Side-chain changes in a nanobody modelled against a DUF1292 protein

The starting design is a 112-residue nanobody (VHH) modelled against a DUF1292 domain-containing protein from Clostridiaceae. Its CDR2 lies along a target loop and the adjoining strands, while all three CDRs and part of the framework meet a helix near the target's C-terminus. All structures and effects described here are computed predictions, assessed at the interface, and none is measured.

Target sequence: MKTNKLITVVNESGKKVDLELIDIVKMDGNEYVIVGPEDSNEAYAYKTVIKNGETEYLSVGQGEEFKKVLQKYNQH

Starting nanobody sequence: EVQLVESGGGLVQAGGSLRLSCVASGIDIGTYIMAWYRQPPGNERDWVATIFGDLTFYADSVKGRFTVSRDNAKNTLYLQMNSLEPEDTATYYCWDYDNEIWGQGTLVTVSS

Modelled complex:
Amino acid sequence: MKTNKLITVVNESGKKVDLELIDIVKMDGNEYVIVGPEDSNEAYAYKTVIKNGETEYLSVGQGEEFKKVLQKYNQH
Amino acid sequence: EVQLVESGGGLVQAGGSLRLSCVASGIDIGTYIMAWYRQPPGNERDWVATIFGDLTFYADSVKGRFTVSRDNAKNTLYLQMNSLEPEDTATYYCWDYDNEIWGQGTLVTVSS
Repeated sequence: MKTNKLITVVNESGKKVDLELIDIVKMDGNEYVIVGPEDSNEAYAYKTVIKNGETEYLSVGQGEEFKKVLQKYNQH
Repeated sequence: EVQLVESGGGLVQAGGSLRLSCVASGIDIGTYIMAWYRQPPGNERDWVATIFGDLTFYADSVKGRFTVSRDNAKNTLYLQMNSLEPEDTATYYCWDYDNEIWGQGTLVTVSS
């Protein structure tokens, strides 16, 4: 389940936070990460984007893309 | 047959709390991905919270105020709602991701 790997994301408030990588979801040609704080069972989904050879993690928002990521994660 | 039945809705003043329940039958709620959605009057259903194993996911609008949980012995999903705001007024539904079924909903009205 959890991988003990920390990654830095920009949350929906625009703040950089370090979160534990829980899992990776691939959907519709995109890659998403499921992450969460080390001391909590709360979790979040971010989209992995390669920009100029560097990996960035972007918020997926709270709309349809987020819902589809959770549905795909469940189908695993 | 799988059935989900929500309860616990009602009229509450802003700043108040309610706990919603969703009793499931036909499935073992502890092994499925379960969620709460809400439908404000005249709008589409919006995602509120999801529970998957030990993981919980929350919409930003409810983070820190709502807590999703379950009691496997009672086969019941809960949504604890604190610090309620008028914008939380909606019919609340539980959702089973695997069987893609909804409950009948329970109305929450938050007055100012």

Numbering is sequential along each chain and follows no antibody scheme. Nanobody Leu55 and Phe57 contact a largely nonpolar surface that includes target Ile22, Ile34 and Ala43. Nanobody Ile33, Trp47, Thr50, Phe52 and Tyr97 line the target helix between Phe66 and Asn74. Each mutant is made from, and compared with, the best design so far, called the parent.

1. Glutamate in place of Tyr97, in CDR3, leaves the predicted interaction about the same. The tyrosine rests against target Leu70, Gln71 and Asn74, whereas glutamate only grazes Gln71. Nanobody Phe52 gains contact with target Asn74, which may offset the loss. The parent is retained.

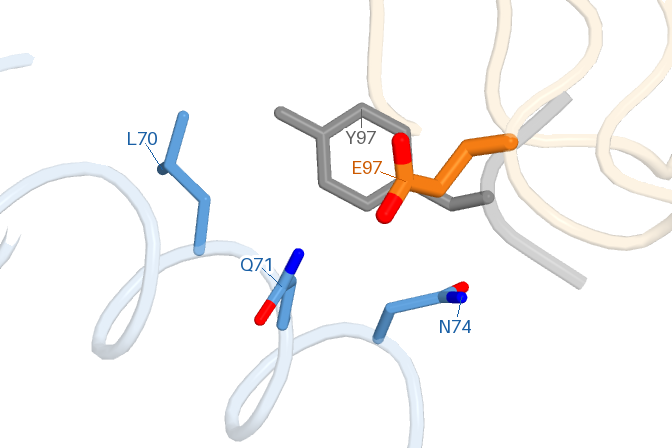
Glutamate (new, orange) in place of Tyr97 (old, gray), with target Leu70, Gln71 and Asn74 in blue. These views use one predicted model apiece and draw its polar contacts as dashes; the discussion ignores those that don't recur across predictions.

2. With leucine in place of Phe57, in CDR2, predicted target engagement is greatly reduced. The phenyl ring sits among target Ile34, Ala43, Tyr44, Phe66 and Leu70, bridging strands and helix. The mutant cannot be placed reliably, but leucine is plausibly too small to fill this hydrophobic pocket. Phe57 stays.

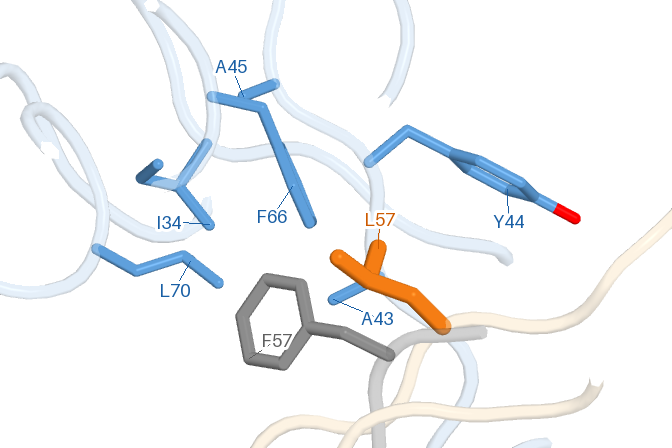
Leucine in place of Phe57, with target Ile34, Tyr44, Phe66 and Leu70.

3. With arginine in place of Tyr97, modelled binding moves sharply downward. No dependable binding geometry emerges, so what replaces the ring's helix contacts is unknown. A long, positively charged side chain may be unwelcome near target Lys67. The change is dropped.

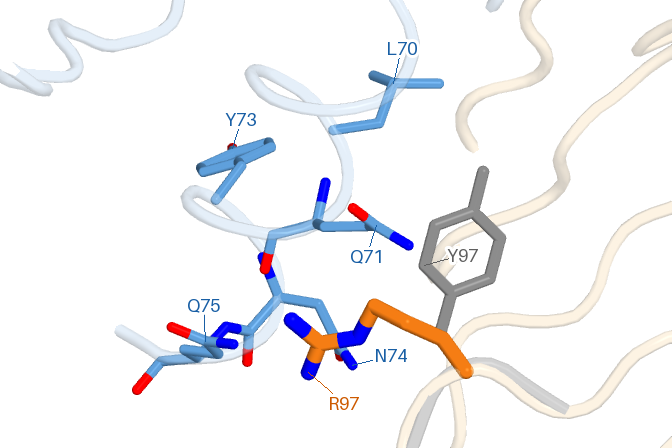
Arginine in place of Tyr97, overlaid on the parent's pose, with target Leu70, Gln71 and Asn74.

4. Next to the parent, the mutant with tyrosine in place of Phe57 is predicted to bind worse. Its position on the target is uncertain. Tyrosine adds only a hydroxyl, which suggests that the pocket lacks either room or a partner for a polar group. Phe57 is again retained.

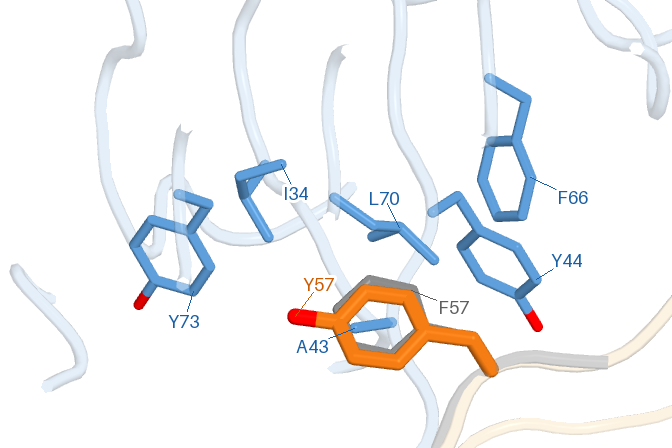
Tyrosine in place of Phe57, with target Ile34, Tyr44, Phe66 and Leu70.

5. The mutant with threonine in place of Asp54, in CDR2, is expected to bind about as well as the parent. A backbone hydrogen bond to target Asn41 gives way to a marginal contact, apparently at little cost. The change is not carried forward.

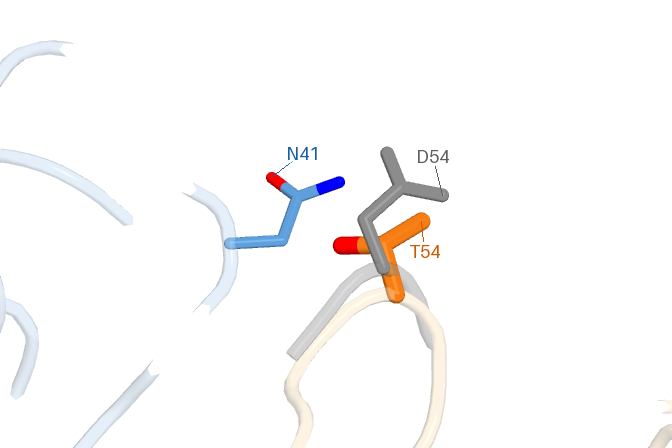
Threonine in place of Asp54, with target Asn41.

6. Leucine in place of Ile33, in CDR1, appears in the prediction to give stronger binding. Isoleucine contacts target Asn74; leucine keeps that contact and also reaches Leu70, while nanobody Phe52 gains contact with target Asn74. Moving the branch farther from the backbone probably improves the nonpolar fit against the helix. This mutant becomes the parent.

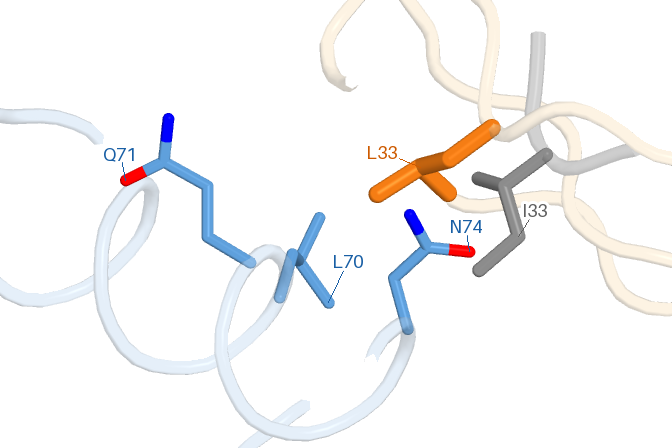
Leucine in place of Ile33, with target Leu70, Gln71 and Asn74.

7. Tyrosine in place of Phe52, in CDR2, leaves the computed interaction essentially unaltered. Either ring lies against target Tyr73 and Asn74, and the hydroxyl seems to add nothing useful. The parent stands.

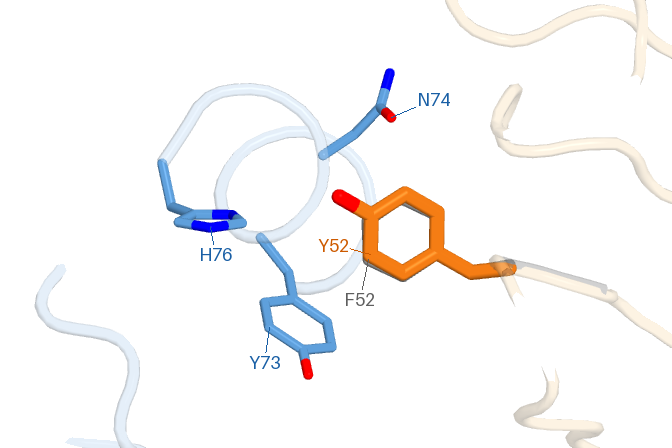
Tyrosine in place of Phe52, with target Tyr73, Asn74 and His76.

8. With arginine in place of Leu55, in CDR2, predicted engagement is reduced. In this parent, leucine touches target Ile22, Ala43 and Tyr73. Arginine keeps Ile22 and Ala43 but loses Tyr73, and its charge probably suits this nonpolar patch poorly. Leu55 stays.

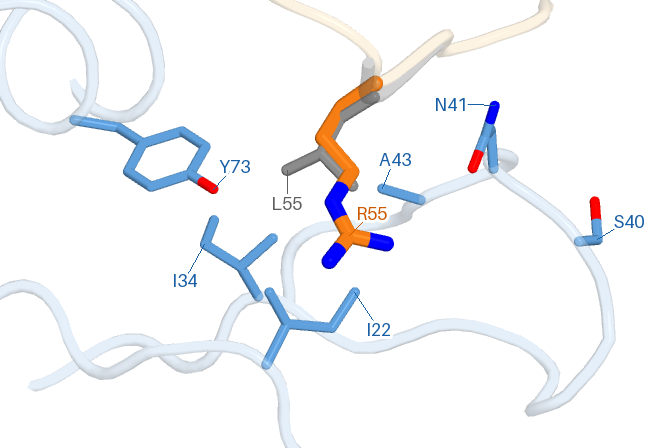
Arginine in place of Leu55, with target Ile22, Ala43 and Tyr73.

9. With valine in place of Phe52, modelled binding moves upward. Valine meets target Tyr73 and Asn74, as the ring does. Elsewhere, nanobody Leu33 gains contact with target Gln71, and nanobody Tyr97 with target Lys67. The smaller side chain may let the helix settle more favorably against the CDRs. This mutant, carrying Leu33 and Val52, becomes the parent.

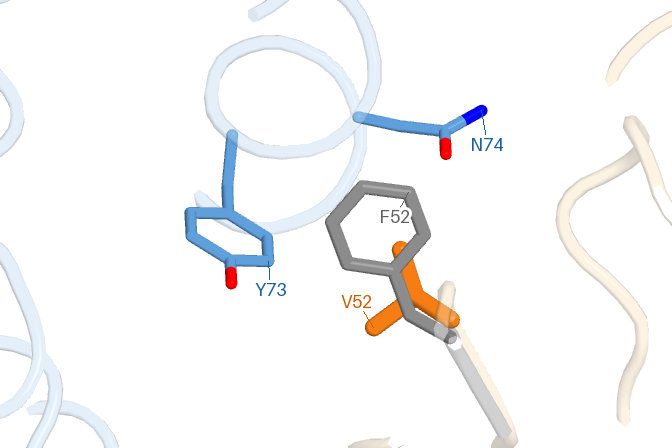
Valine in place of Phe52, with target Tyr73 and Asn74.

10. Next to the parent, the mutant with serine in place of Asp54 is predicted to bind about equally well. Like threonine, serine loses the backbone hydrogen bond and only brushes target Asn41, suggesting that neither this bond nor the charge is essential. Asp54 is kept.

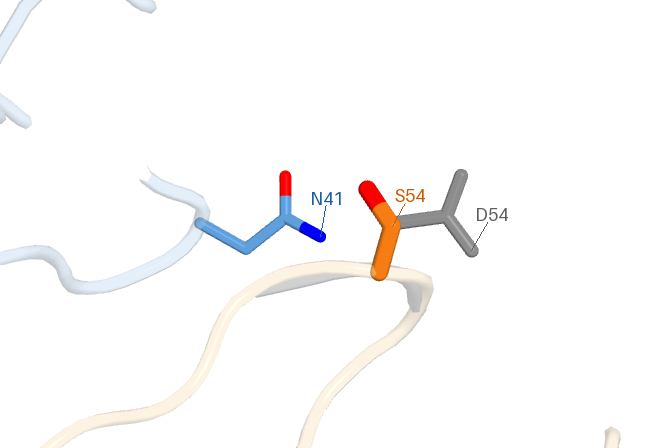
Serine in place of Asp54, with target Asn41.

11. The mutant with valine in place of Leu55 is expected to bind less tightly. Valine keeps target Ala43 but seems too short to reach Ile22 and Tyr73. Nanobody Phe57 picks up target Tyr73, while nanobody Leu33 loses target Leu70. The change is discarded.

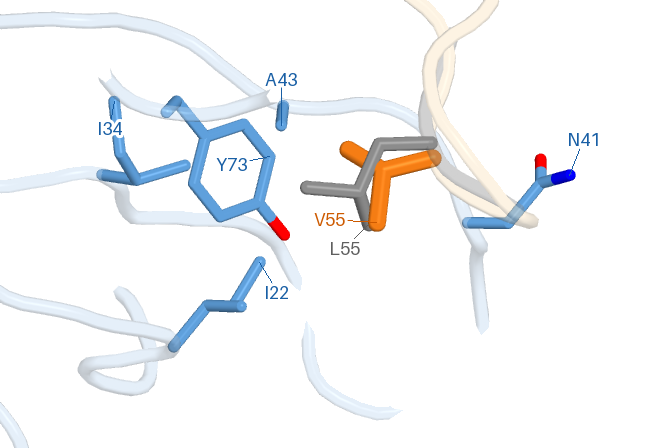
Valine in place of Leu55, with target Ile22, Ala43 and Tyr73.

12. Aspartate in place of Thr31, in CDR1, appears to give modelled binding about as strong as the parent's. Both residues only skim target Asn74, so the added charge is probably too peripheral to matter. The parent is unchanged.

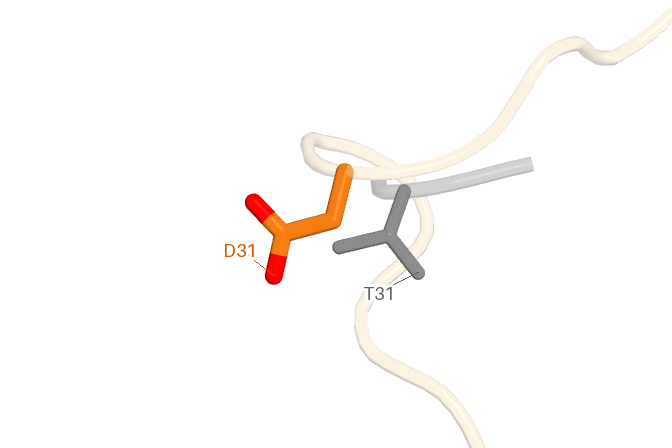
Aspartate in place of Thr31, with no target residue near enough to be drawn.

13. Lysine in place of Thr56, in CDR2, leaves the predicted interaction much as it is. Both form main-chain hydrogen bonds with the backbone of target Asn41 and Ala43. Such pairing does not directly involve the side chain, which likely explains the tolerance. Thr56 is kept.

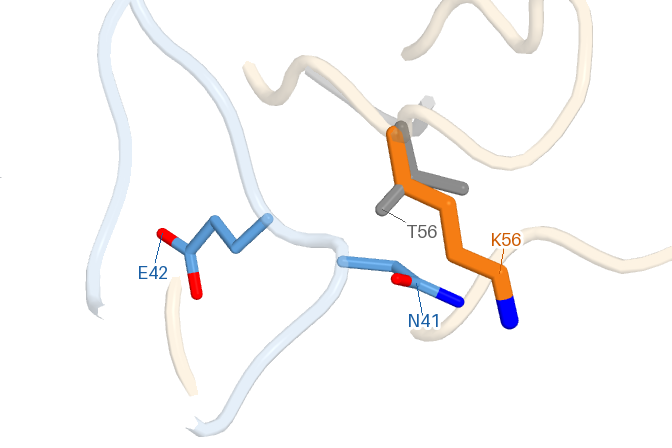
Lysine in place of Thr56, with target Asn41 and Glu42.

14. With tyrosine in place of Leu55, computed engagement is reduced. The ring keeps target Ile22 and Ala43 and adds Asn41, but loses Tyr73. Nanobody Asp60 gains contact with target Gln62, whereas nanobody Leu33 loses target Leu70 and Gln71, and nanobody Tyr97 loses target Lys67. The extra bulk may shift the nanobody away from the helix. The parent is retained.

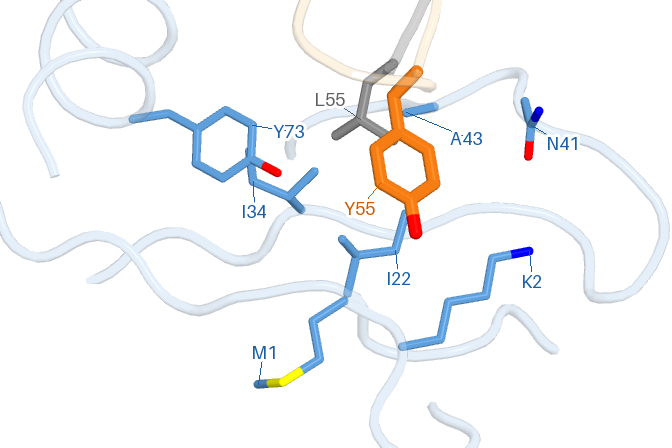
Tyrosine in place of Leu55, with target Ile22, Asn41, Ala43 and Tyr73.

15. With threonine in place of Leu55, modelled binding moves downward. Threonine touches and hydrogen-bonds to target Tyr73, which nanobody Phe57 now also contacts, but it gives up target Ile22 and Ala43. The polar bond apparently does not repay the lost hydrophobic contact. Leu55 stays.

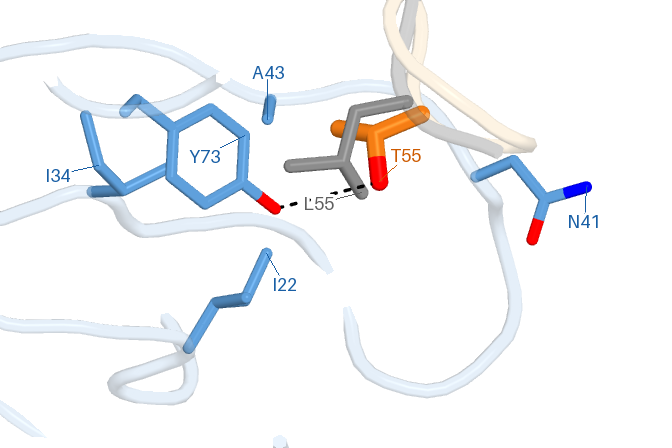
Threonine in place of Leu55, with target Ile22, Ala43 and Tyr73.

16. Next to the present parent, the mutant with glutamate in place of Tyr97 is predicted to bind better. Here the tyrosine rests only against target Lys67, whereas glutamate contacts Gln71 and hydrogen-bonds to it. Nanobody Tyr58 gains a backbone hydrogen bond to target Gln62, and nanobody Lys63 a salt bridge with target Glu12, although nanobody Leu33 loses target Gln71. The same change is neutral in mutant 1, so its benefit seems to depend on Leu33, Val52 or both. It is carried forward.

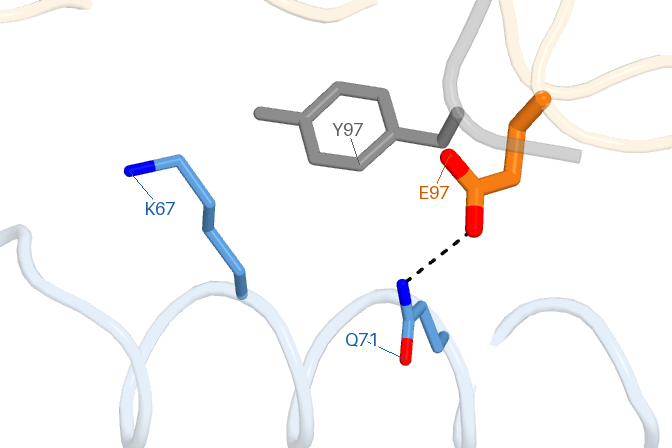
Glutamate in place of Tyr97, with target Lys67 and Gln71.

The best design overall is mutant 16, which combines Leu33, Val52 and Glu97. It is predicted to bind far better than the starting design, and its interface is modelled with confidence.

Final nanobody sequence: EVQLVESGGGLVQAGGSLRLSCVASGIDIGTYLMAWYRQPPGNERDWVATIVGDLTFYADSVKGRFTVSRDNAKNTLYLQMNSLEPEDTATYYCWDEDNEIWGQGTLVTVSS

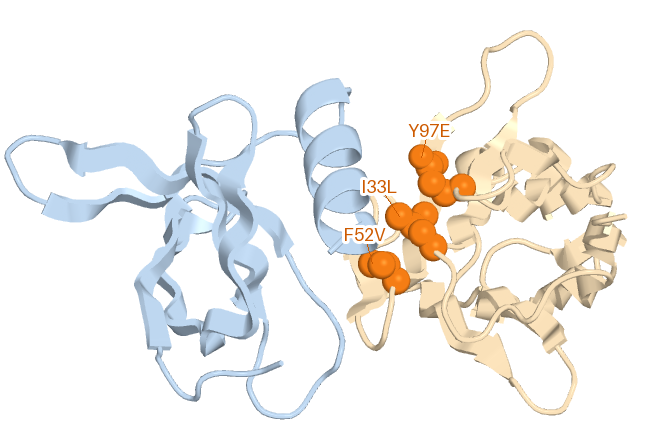
The final complex, with the target in pale blue, the nanobody in pale orange and the changed side chains Leu33, Val52 and Glu97 as orange spheres.

Against this target, the predictions favor a closely fitted hydrophobic anchor in CDR2. Nanobody Phe57 occupies the pocket between strands and helix, where tyrosine fares worse and leucine much worse. Nanobody Leu55 spans target Ile22, Ala43 and Tyr73, which none of the shorter, polar, charged or aromatic replacements tried can match. Both positions are best left alone. Nanobody position 56 pairs through its backbone and, like positions 31 and 54, tolerates the polar or charged side chains tested.

Along the target helix, the predictions favor leucine at nanobody position 33 and a compact valine over an aromatic ring at 52. With those in place, they favor glutamate at 97 as a hydrogen-bond partner for target Gln71. Arginine at 97, tested only in the starting design, is best avoided.